# Reviewing a minibinder against a Morganella immunity protein

The binder covers a patch of the target made of a helix face, several strands and the loops around them, where aromatic and aliphatic side chains lie among charged ones. The target is a contact-dependent growth inhibition system immunity protein from Morganella psychrotolerans, and the sequence may represent one domain of it.

Target: MINLNSADNKEFKVAVDFNGDYYYFVTLFDYGLWLPDYTLDPIILTKDAEAIDLGASLKKAFFRSETTDTKSSYIFDHQENKINYEKNTKKIMALGGYKNKKAFFKNMKHCGVRQVNDLITIRPSNHVKLEAWSGECISETDCVTIPASASDEELGHAIIEGFSRCRGRQF

Starting minibinder, 85 residues: MSRRRRDDARAEELIAQMEDMDDDEIEDFLEELSDEELEIVYRYLKRRYDDDGDDSSVELFFLFLLVIEVLFRRLDRRRGRRRRR

Backbone model:
């Protein structure tokens, strides 16, 4: 009998950002759509983080999707998301000493990181507006793929490679 | 020209028209779209945001949530539930 049970199908998604000073790991949650929860703080590392710390943080961010109880009744709410995004962004900027959004976002690189079963794919992006990154014109060969069984250090190096492939305009 | 390419071009035109609108104006604009136009915008945003696209744009994310809200309101009206909220 072919097993159609989803128990063997593991999927995780994390947004990983780097602006030259800090790494930010934002867990996405699957509600039929992959959504952030802006009431949760990202995992934050400084630019001095070792590859092993980056890999460990990615695994922690993946695990949050299994251990964090987010309420679906307001995860889709447009106004709540806008309010929480602005609150979260202001808090993070204050912690990092950024006086405005331009200083915070102008050099920000974004990688979409997805695990499907035993494979992790790190997709670089194109920085197209101050607060926007596009996957358009990013091919499968631009992505970094690595086994989910890789060491924390190997995952961290893959993340760094993903960021080296990011593109964008100067802001 | 393929159906997808035509639909994507239309979605991009509609999204561009909303670029300078506030939230109330965007909601009104979306409510005035035909079912086909709203579906075209929804599918375009879903592909770019959720499927393979990996777009990370807070502006597109909020627009995507508004499109979903409008779609749910239309569905509720068609199922014969309460007509006002």

Binder helix 4 lies against the target's H78, N81, K82 and Y85. The loop before it runs beside target W133, and helix 3 reaches target L33. Every structure here, and every gain, loss or lack of change, is a computational estimate rather than a measurement.

Swaps are always in the binder. Each variant is built on and compared with the baseline, the best design so far.

## 1. E59I and F62Y

In helix 4, E59 forms a salt bridge with target K129, and F62 rests against target N81, K82 and Y85. Predicted binding is far weaker with these swaps. No reliable pose emerges, so the lost charge and the added hydroxyl both remain suspects.

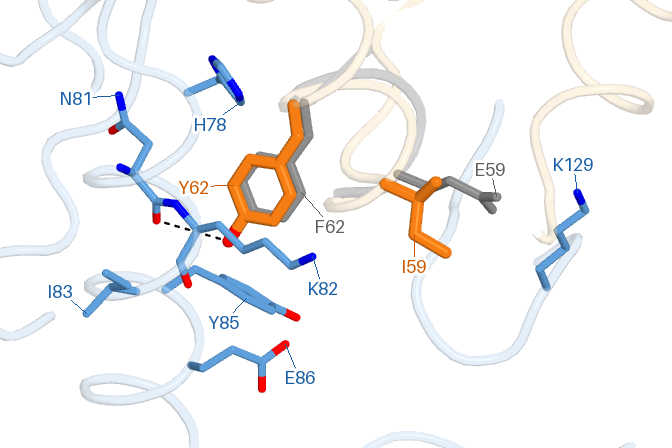
F62Y and E59I near target N81, K82, Y85 and K129, with old side chains gray, new ones orange and target residues blue. The close-ups each come from a single predicted structure, whose polar contacts are dashed; the text follows the consensus of the predictions, so the two can differ.

## 2. D50T and D55E

D50, in helix 3, touches target L33 and hydrogen-bonds through its backbone to target K13. Loop residue D55 bonds to the backbone of target G135. The variant underperforms in silico. T50 keeps the old contacts, while E55 gives up its bond and leans on target S134, a trade that may account for the decline.

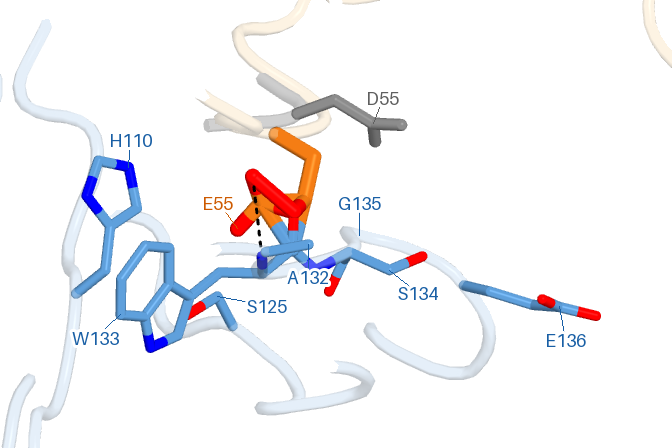
D55E beside target W133, S134 and G135.

## 3. E19Q and D55N

These swaps neutralize E19, which pairs with target K129 from helix 1, and D55, the partner of target G135. Computed binding goes down. Neither amide finds a lasting contact, and losing either original interaction could be responsible.

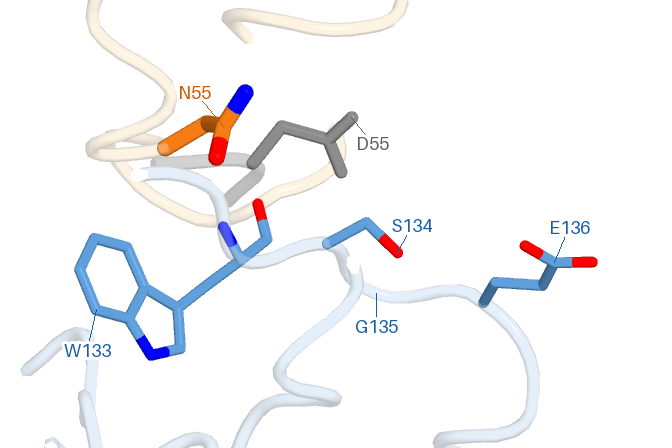
D55N with target S134, G135 and E136.

## 4. D51W, F61Y and E69A

D51, in helix 3, only grazes target K13 and R114. In helix 4, F61 meets target L35, P36, Y38 and N81, while E69 bonds to the backbone of target H78 near the like-charged D77. The combination is predicted to destabilize the complex.

W51 spreads over target K13, G112, R114 and R123, Y61 hydrogen-bonds to N81, and A69 loses contact. The added contacts bring no net benefit, and the cause is unresolved.

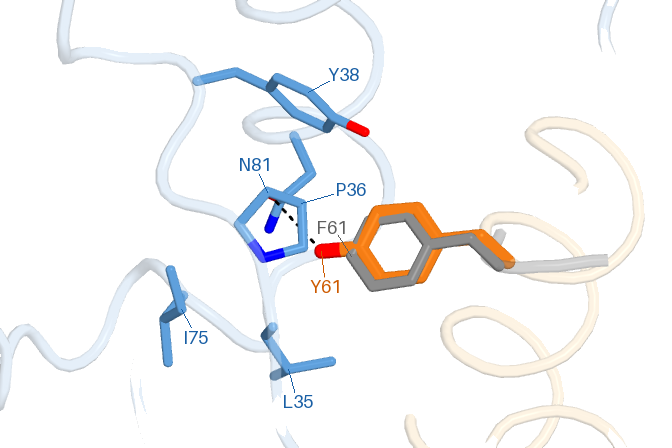
F61Y among target L35, P36, Y38 and N81.

## 5. D50N and S57N

D50 contacts target K13 and L33, and loop residue S57 sits against target A132. This pair is predicted to be advantageous and becomes the baseline. N57 stays on A132. N50 keeps L33 but exchanges the K13 bond for one to the backbone of target W34. An amide can donate a hydrogen bond to a backbone carbonyl, which may help, though neither swap is tested alone.

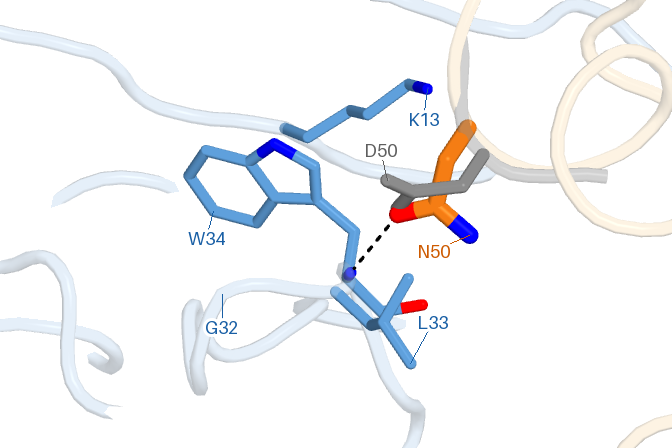
D50N near target K13, L33 and W34.

## 6. L65N, L66S and E69V

In helix 4, L65 nestles against target F76, H78 and N81, L66 touches H78, and E69 bonds to that histidine's backbone. Computed binding drops sharply, and the binder has no dependable placement. Replacing both leucines with small polar residues plausibly removes a hydrophobic anchor.

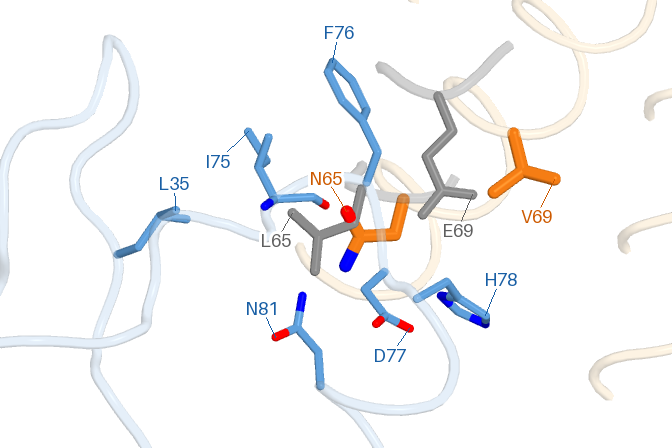
L65N and E69V near target F76, D77, H78 and N81.

## 7. S56A and L65F

Loop residue S56 touches target H110 and W133, pairing backbone to backbone with the latter. L65 sits against target F76, H78 and N81. The swaps are predicted to be highly damaging.

A56 preserves the serine's contacts, but F65 lies against target L35 and F76, away from H78 and N81. Binder N50 and D54 also lose interactions. The ring may fit poorly where leucine sat.

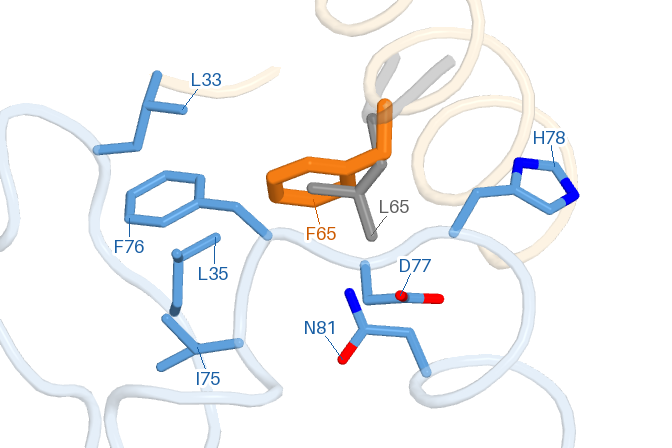
L65F among target L35, F76, H78 and N81.

## 8. D23S and R48E

D23, in helix 2, touches target H78 and forms a salt bridge with K82. R48, in helix 3, brushes target S134 and E136. Predicted binding is weaker. S23 offers K82 only a hydrogen bond, E48 makes no persistent contact, and binder D54 loses its salt bridge to target K13. Poorer charge pairing is a likely cause.

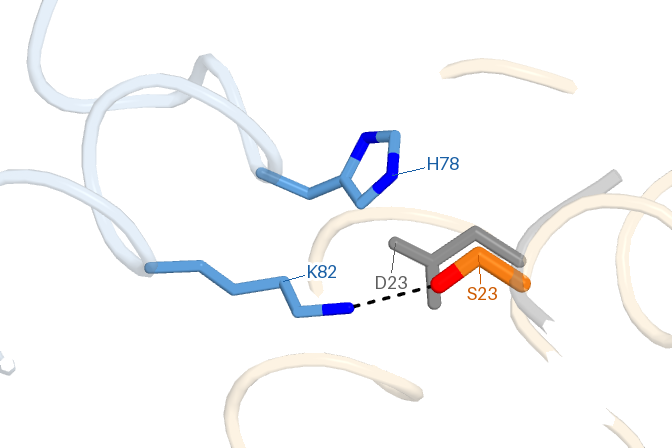
D23S beside target H78 and K82.

## 9. S56G and L65F

S56 again starts against target H110 and W133, and L65 against target F76, H78 and N81. The variant underperforms badly in silico. G56 retains the backbone bond to W133, while F65 once more favors L35 and F76. The same large loss with either alanine or glycine at 56 points toward the shared phenylalanine.

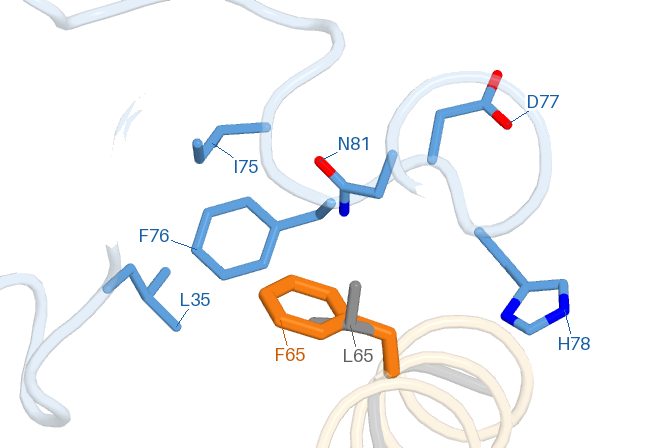
L65F with target L35, F76, H78 and N81.

## 10. N50W and F62Q

N50 touches target L33 and bonds to the W34 backbone, while F62 covers target N81, K82 and Y85. Together the swaps are predicted to destabilize the complex severely. W50 merely skims target G32. Q62 bonds to N81 and touches K82 but leaves Y85. Losing either the aromatic packing or the hold on the L33 loop could explain the result.

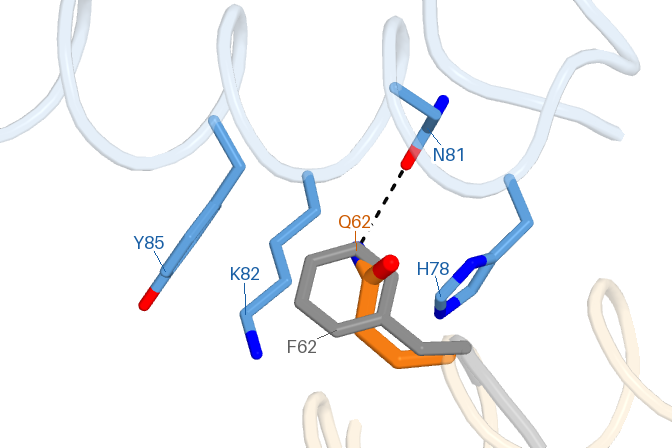
F62Q near target N81, K82 and Y85.

## 11. D55E and S56G

D55 bonds to the backbone of target G135, and S56 lies against target H110 and W133. Computed binding goes up, making this the new baseline.

E55 now reaches target K13, L28 and H110, forming a salt bridge with the lysine and a hydrogen bond with the histidine. G56 keeps the W133 backbone bond. Binder Y49 and N50 gain bonds to target W34 and G32, respectively, while D54 releases K13 and R123.

E55 did not reach this site in variant 2, where serine was its neighbor. Glycine may supply the room or flexibility it needs, although the variants also differ at 50 and 57.

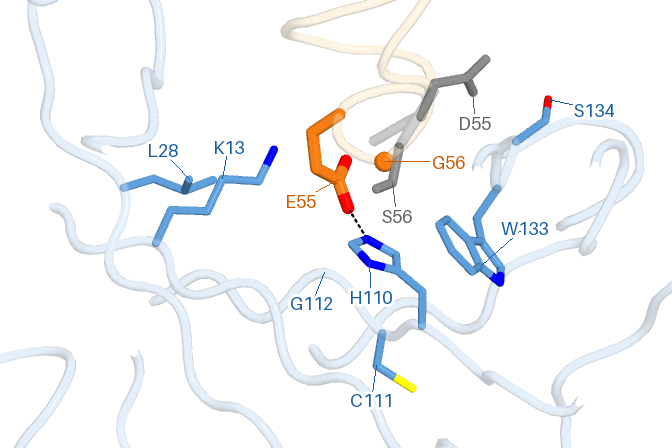
D55E and S56G among target K13, L28, H110 and W133.

## 12. L65H and L66S

Both leucines touch target H78, and L65 also meets F76 and N81. Predicted binding is much weaker. H65 keeps those neighbors and hydrogen-bonds to target N81 and the I75 backbone, while S66 bonds to H78. The new polar bonds apparently cannot make up for lost hydrophobic burial.

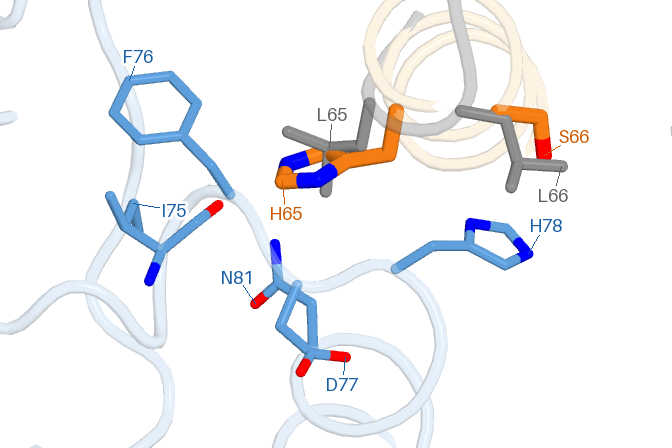
L65H and L66S near target I75, F76, H78 and N81.

## 13. V58I, L65F and E69L

Along helix 4, V58 touches target Y85, L65 meets F76, H78 and N81, and E69 contacts H78. This set is predicted to be very damaging. I58 adds target Y38 and E131, L69 has no stable partner, and F65 again leaves H78 and N81 for L35. Phenylalanine at 65 is the recurring suspect.

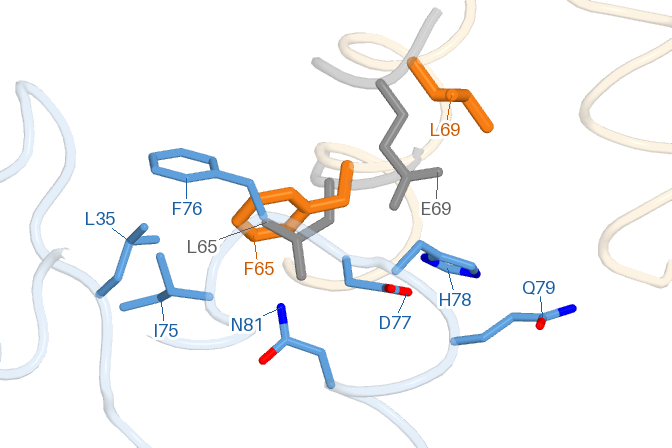
L65F and E69L with target L35, F76, H78 and N81.

## 14. Y42F, V58I and F64L

Y42, in helix 3, has no regular target contact. V58 touches target Y85, and F64, in helix 4, touches target L33. The variant outperforms the baseline in silico and replaces it.

F42 remains off the interface, L64 keeps L33, and I58 reaches target Y38 and E131 as well as Y85. Isoleucine's extra carbon may fill this site better, but the credit is shared among the swaps. Its presence here suggests that the other swaps drove the loss in variant 13.

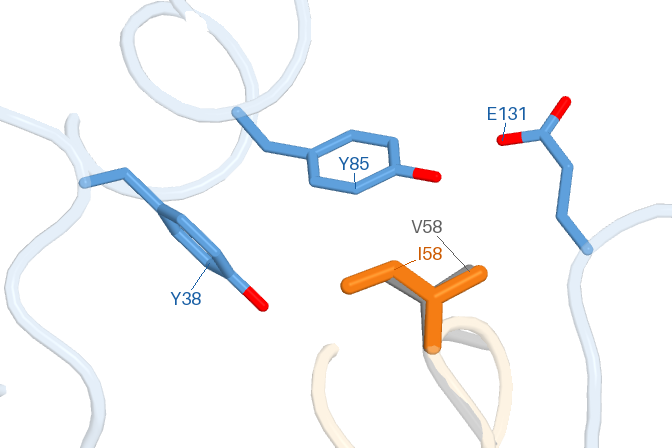
V58I among target Y38, Y85 and E131.

## 15. D52Y and G56P

Both loop residues bond through their backbones, D52 to target R123 and G56 to target W133. Computed binding goes down steeply. Y52 turns to target L28, P36 and Y38, while P56 keeps the W133 bond and touches H110. Binder N50 loses its bonds to target G32 and W34, and G53 loses its bond to G135. The bulky ring or the rigid proline probably reshapes the loop at their expense.

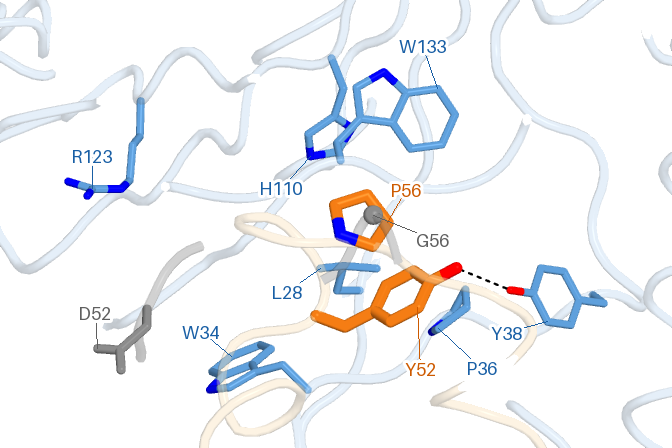
G56P and D52Y near target L28, P36, Y38, H110 and W133.

## 16. N50D and E69Q

N50 touches target L33 and bonds to the G32 and W34 backbones, while E69 now only grazes target H78. The swaps are predicted to be tolerated, with little change, and the baseline stays. D50 keeps L33 and W34 and trades G32 for target K13, and Q69 remains peripheral. Asparagine at 50 therefore seems dispensable in this setting.

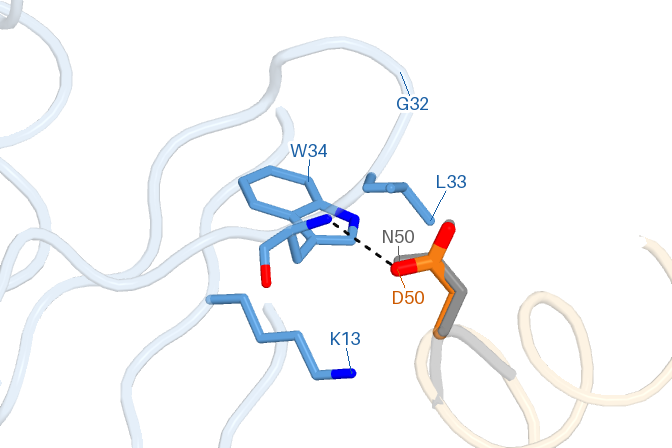
N50D beside target K13, G32, L33 and W34.

## The final design

Variant 14 is the best overall, carrying Y42F, D50N, D55E, S56G, S57N, V58I and F64L. Its interface is modelled with confidence, and its predicted binding is far stronger than that of the start.

Final sequence: MSRRRRDDARAEELIAQMEDMDDDEIEDFLEELSDEELEIVFRYLKRRYNDDGDEGNIELFFLLLLVIEVLFRRLDRRRGRRRRR

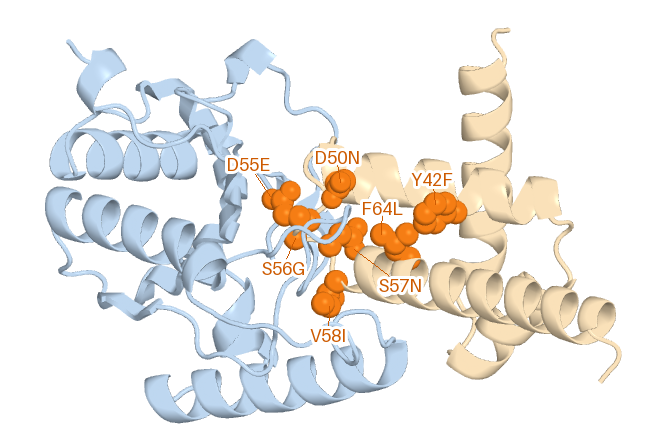
The final complex, with the target pale blue, the binder pale orange and side chains that differ from the start as orange spheres.

## What this target wants

The predictions favor a hydrophobic face on binder helix 4. L65 and L66 cover target H78, F62 meets Y85, F61 meets P36, and aliphatic residues at 58 and 64 suit Y38 and L33. Every variant changing 62 or 65 fares far worse, although always alongside other swaps.

In the binder loop, they favor glutamate at 55 together with glycine at 56, reaching target K13 and H110 while preserving backbone pairing with W133. Asparagine or aspartate at 50 suits the target's L33 loop, and the acids at 23 and 59 are worth keeping opposite target K82 and K129. Position 69 appears to accept glutamine.

The predictions argue against phenylalanine at 65, polar replacements for L65 and L66, and tyrosine at 52 combined with proline at 56. Extra hydrogen bonds or larger rings do not reliably help when they displace existing packing or backbone bonds.